# Minibinder design against Streptomyces NADPH-dependent F420 reductase

Target sequence: MPFVNDPDIEHPWPTPWGVMPTFDPCDSDSLGEQIQRALPYTKVVKGFVTQEQTTVVDPQAVASGDHTMFIAGDHDDAKQAVTALLRSYGWTDVLDLGGIASARGMEMYAHLHSAIGFALGFGTPFGIKVMR

Starting binder: MSSSSARLIPLSPNPRPGGFFDDLVLVPPELEPDVERIVDRAREVYARRFSGPVRARSVRVRLD

All structures and effects on binding described here are computed, and none has been tested experimentally.

## The binding loop and second strand

The first variant mutates binder phenylalanine 20 to serine and leucine 24 to lysine. Phe20, in a loop, touches target Val49, Gln51, Ala110 and His113. Leu24, in the second strand, pairs its backbone with target Val45 and contacts Gly47, Phe48 and Val82. Predicted affinity falls sharply, so the starting binder remains the working design. No reliable binding mode emerges, plausibly because polar groups replace two hydrophobic contacts.

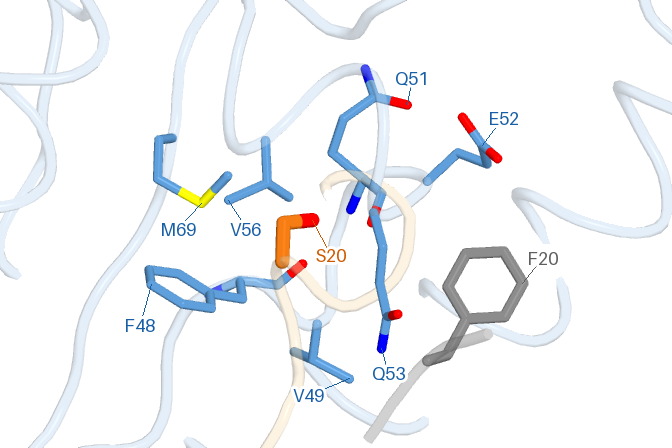
Phenylalanine 20 to serine, overlaid on the earlier pose near target Val49 and Gln51, with the old side chain gray, the new one orange and target residues blue. Only one of the repeated predictions is pictured each time, with dashes for its possible hydrogen bonds; some don't hold up in repeat predictions, and the text doesn't count them.

Leucine 24 to valine, at that same strand position, is paired with arginine 43 to valine, at a helix position without stable target contact. Predicted affinity decreases. Val24 keeps the backbone pairing but loses target Gly47, while Val43 reaches target Trp13. Valine may fill the strand site less well, though either mutation could be responsible.

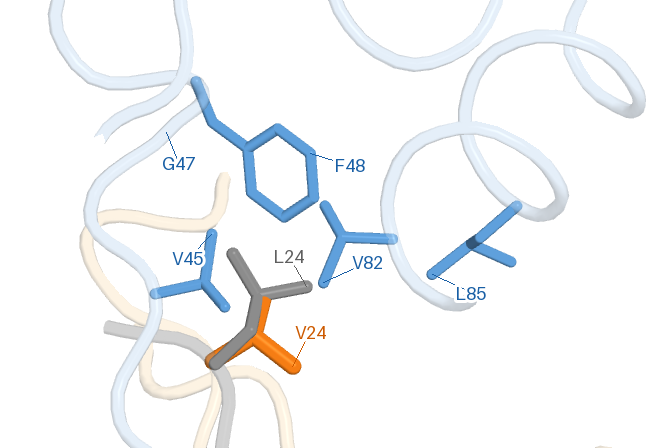
Leucine 24 to valine, with target Val45, Gly47, Phe48 and Val82.

## The first and third strands

Serine 58 to threonine changes a third-strand residue that makes no lasting target contact. Predicted affinity rises, and this variant becomes the working design. Thr58 makes no lasting contact either, but the binder shifts and its Arg55 gains a hydrogen bond to target Gln53. The benefit may be indirect, reflecting threonine's preference for strands.

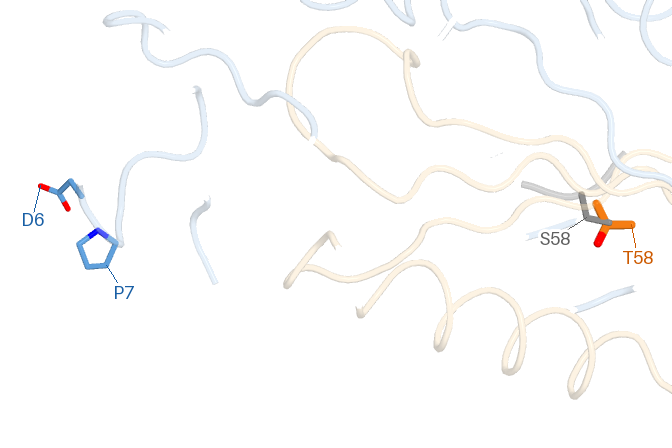
Serine 58 to threonine, with target Asp6 and Pro7.

In the first strand, serine 5 to glutamate alters another residue off the interface. The mutation is predicted to be tolerated, with affinity about level, and is not kept. Binder Val59 gains contact with target Leu85, but Glu5 finds no partner, which may be why its charge matters little.

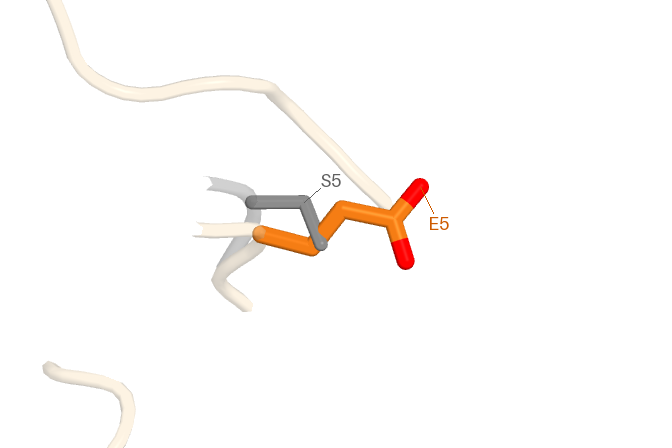
Serine 5 to glutamate, with no target residue near enough to show.

## The helix and neighboring contacts

Arginine 41 to leucine replaces a helix residue lying against target Ala38 and Leu39. The change is computed to be strongly unfavorable. Leu41 retains only Leu39, and the binder repositions. Arginine's longer side chain may span this patch better than a branched one.

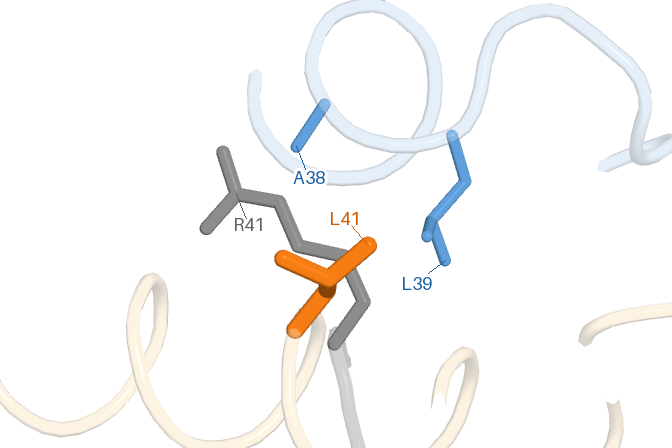
Arginine 41 to leucine, with target Ala38 and Leu39.

The next variant combines leucine 8 to valine with arginine 49 to valine. In the working design, first-strand Leu8 touches target Val82, and helix residue Arg49 hydrogen-bonds to target Gln34. Predicted affinity decreases greatly. Val49 meets target Phe23 and Leu31, but Val8 loses its hold, and binder Phe50 and Val61 also give up contacts. Lost reach at position 8 or lost hydrogen bonding at 49 could account for this.

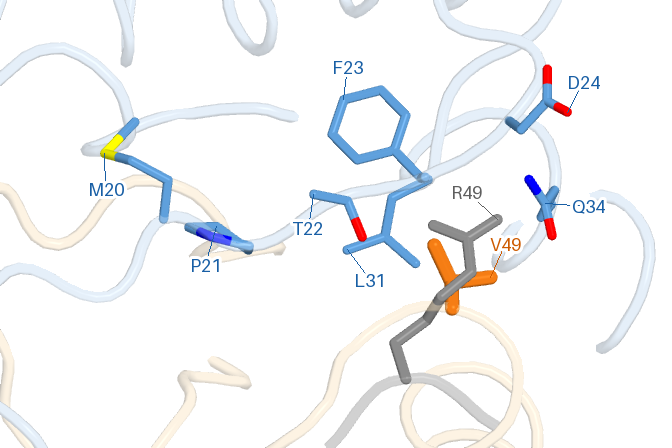
Arginine 49 to valine, with target Phe23, Leu31 and Gln34.

## From the loop into the second strand

Glycine 19 to tyrosine adds a ring where the loop only grazes target Phe48, Val49, Gln51 and Gln53. This is predicted to be very damaging. Tyr19 contacts target Phe3, Val4 and Asn5 and forms a backbone hydrogen bond to Gln53, but binder Phe20 leaves target Ala110 and His113. The loop may depend on glycine's small size or flexibility.

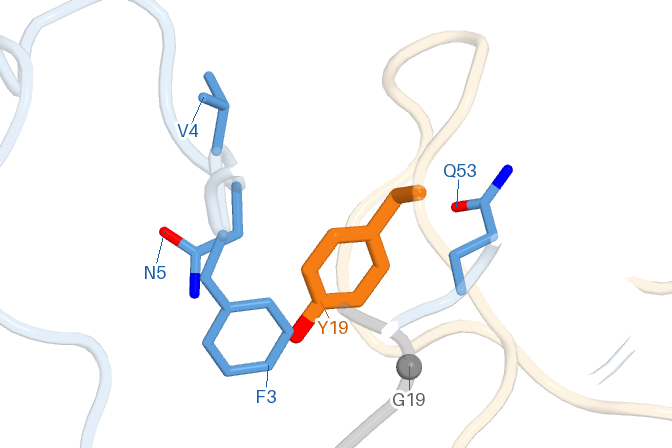
Glycine 19 to tyrosine, with the old binder overlaid on the new pose beside target Phe3, Val4, Asn5 and Gln53.

Aspartate 23 to glutamate lengthens a side chain that forms a salt bridge with target Lys46, close to the like-charged Glu107. Predicted affinity falls steeply. Glu23 keeps both charge interactions and adds contacts with target Leu31, Gly32, Ile35 and Val44, yet binder Asp22 and Arg55 lose their hydrogen bonds to target Lys46 and Gln53. The extra methylene probably pushes the strand out of place.

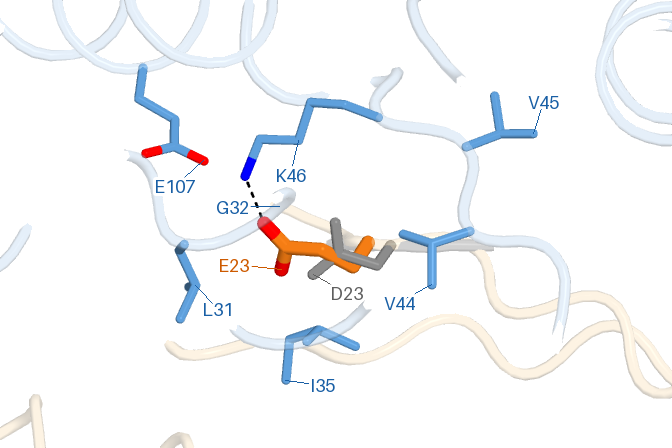
Aspartate 23 to glutamate, with target Ile35, Val44, Lys46 and Glu107.

## The helix face and adjoining strand

Tyrosine 46 to leucine removes a helix aromatic that rests on target Ile35. A large decrease in predicted affinity follows. Leu46 touches both target Leu31 and Ile35, but the binder moves and its Asp22 loses the backbone hydrogen bond to target Lys46. Tyrosine may set a helix spacing that suits the strand.

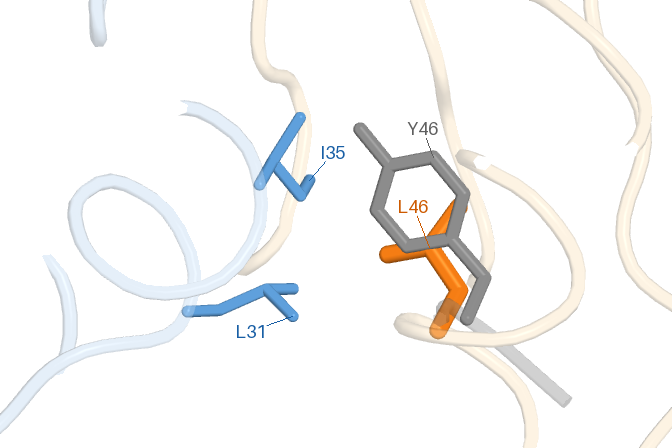
Tyrosine 46 to leucine, with target Leu31 and Ile35.

Binder leucine 31 to aspartate comes together with arginine 49 to glutamine. The leucine, in a loop, touches target Tyr41, while the arginine hydrogen-bonds to target Gln34. Predicted affinity increases greatly, and both mutations join Thr58 in the working design. Asp31 has no stable target contact, whereas Gln49 lies against target Pro21, Thr22 and Phe23 and hydrogen-bonds to the Thr22 backbone. Its amide may suit that loop, although neither mutation is tested alone.

The binder also sits differently. Its Val25 and Val27 pair with target Val45 and Lys43, roles held by binder Leu24 and Leu26 at the start.

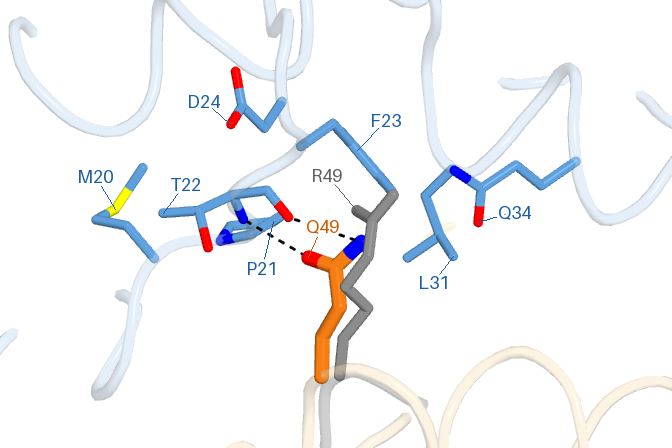
Arginine 49 to glutamine, with target Pro21, Thr22, Phe23 and Gln34.

Another variant mutates leucine 26 to glutamate and arginine 62 to methionine. Leu26 now rests on target Leu39 and Thr42, and third-strand Arg62 merely brushes target Ala84. The pair is computed to be highly unfavorable. The binder cannot be placed with confidence, possibly because a charge has entered a largely nonpolar site, though Met62 may contribute.

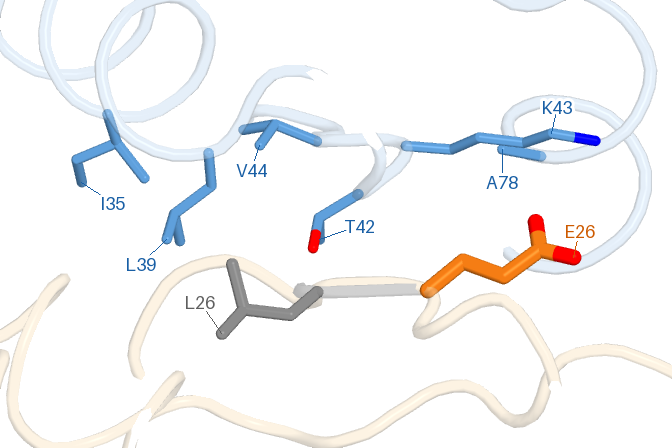
Leucine 26 to glutamate, with target Leu39, Thr42 and Val44.

Alanine 6 to valine and isoleucine 38 to valine alter a first-strand residue skimming target Ala81 and a helix residue touching target Leu39. Predicted affinity is essentially unchanged, and neither mutation is carried forward. Val6 settles against Ala81, and Val38 contacts target Leu39 and Thr42. These modest nonpolar swaps may be neutral or may offset each other.

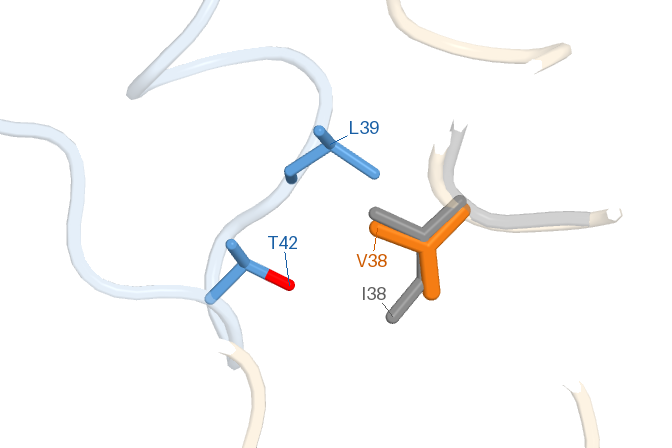
Isoleucine 38 to valine, with target Leu39 and Thr42.

Tyrosine 46 to tryptophan enlarges the helix ring, which now contacts target Leu31 and Ile35. Predicted affinity falls. Trp46 keeps Leu31 but loses Ile35. Together with the leucine variant, this suggests that tyrosine's shape matters more than bulk or hydrophobicity.

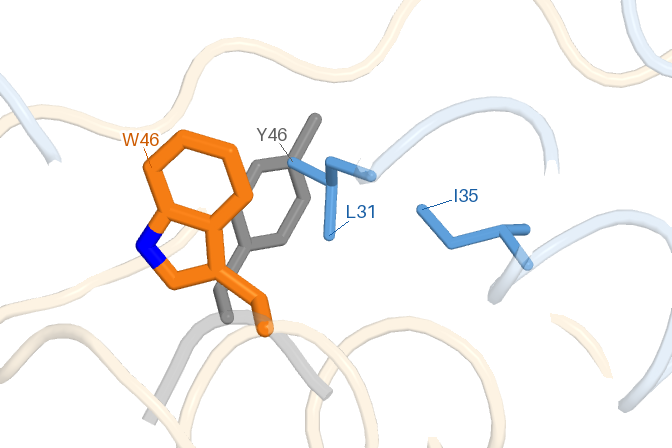
Tyrosine 46 to tryptophan, with target Leu31 and Ile35.

## Strand contacts and the loop after the helix

Leucine 26 to arginine changes only the strand residue against target Leu39 and Thr42. The mutation is predicted to be severely damaging. As with the glutamate variant, no dependable complex is modeled, suggesting that this site accepts neither sign of charge.

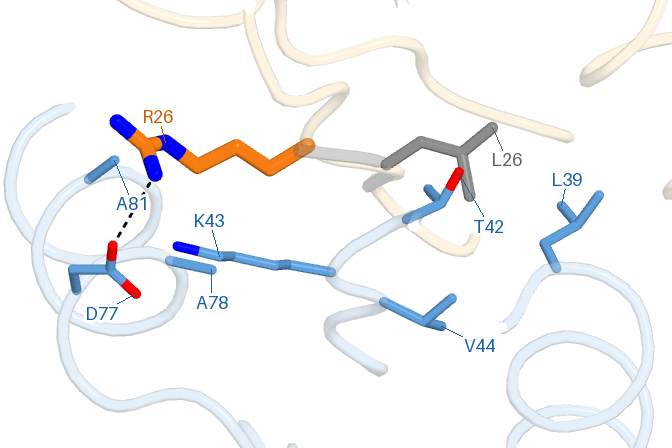
Leucine 26 to arginine, with target Leu39, Thr42 and Lys43.

Leucine 8 to proline accompanies phenylalanine 50 to tyrosine. Leu8 now contacts target Ala81 and Leu85, while Phe50, just past the helix, touches target Pro21 and Leu31. Predicted affinity decreases sharply. Pro8 retains only Ala81, and Tyr50 has no persistent contact. Proline may disturb the strand, or the added hydroxyl may fit poorly in a nonpolar patch.

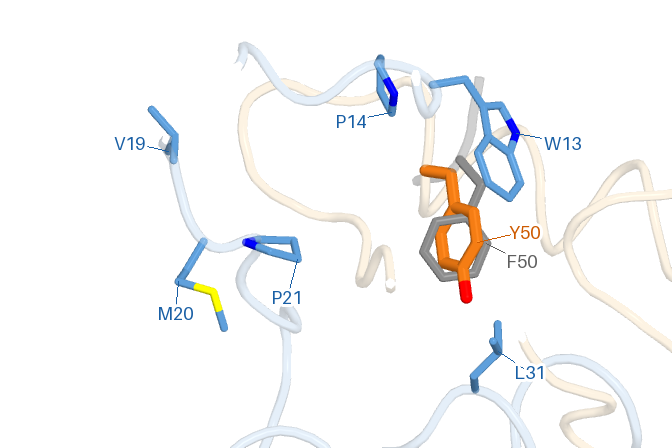
Phenylalanine 50 to tyrosine, with target Pro21 and Leu31.

Leucine 24 to proline is combined with valine 45 to leucine. Binder Leu24 now lies on target Val44 and Lys46, and binder Val45, in the helix, on target Gln34 and Ile35. The combination is computed to be very unfavorable. Pro24 keeps its neighbors and adds target Ile35, but Leu45 loses target Gln34, and the salt bridge from binder Asp23 to target Lys46 breaks. Strand distortion by proline is a plausible cause, though it is not isolated.

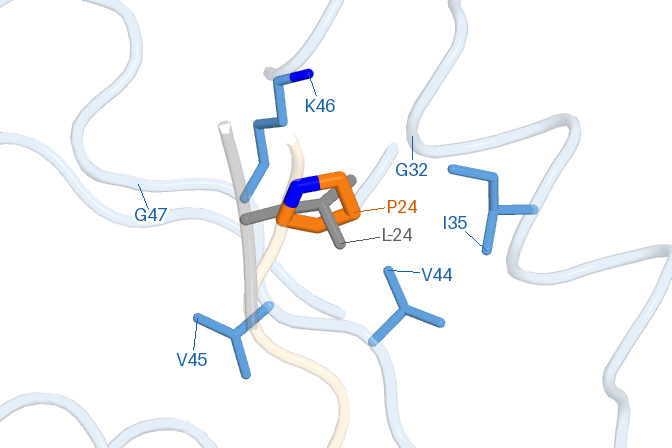
Leucine 24 to proline, with target Ile35, Val44 and Lys46.

## The whole interface

The best design carries serine 58 to threonine, leucine 31 to aspartate and arginine 49 to glutamine. Its predicted affinity is far above that of the starting binder, and its interface is modeled with confidence.

Final binder: MSSSSARLIPLSPNPRPGGFFDDLVLVPPEDEPDVERIVDRAREVYARQFSGPVRARTVRVRLD

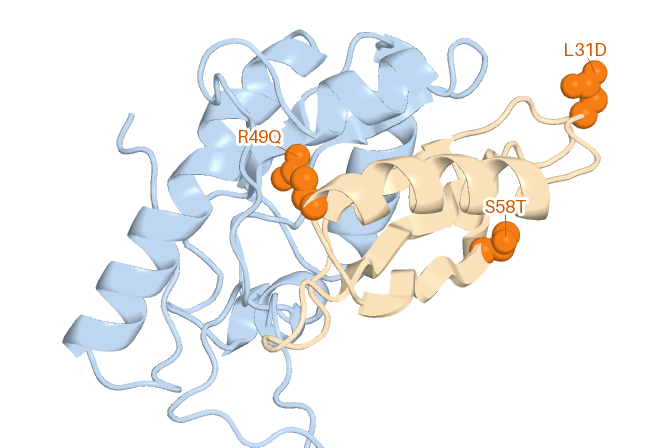
The final complex, with the target pale blue, the binder pale orange and the mutated side chains as orange spheres.

The predictions favor a binder strand that pairs with target Lys43 and Val45, with aspartate at binder position 23 for the salt bridge to target Lys46 and leucines at 24 and 26. Nonpolar binder residues Leu8, Val59 and Val61 cover the target helix around Ala81 and Leu85. On the binder's helix and just beyond it, the models favor a long side chain at 41, tyrosine at 46 and phenylalanine at 50, which together cover target Leu39, Ile35, Leu31 and Pro21. Glutamine at 49, bonding to the target backbone, is favored in combination with aspartate at 31, and threonine at 58 appears to help indirectly.

The predictions argue against charge at binder position 26, a bulky residue at 19 and, less certainly, proline in the contacting strands. Extra contacts at one position are not enough when established interactions are lost elsewhere.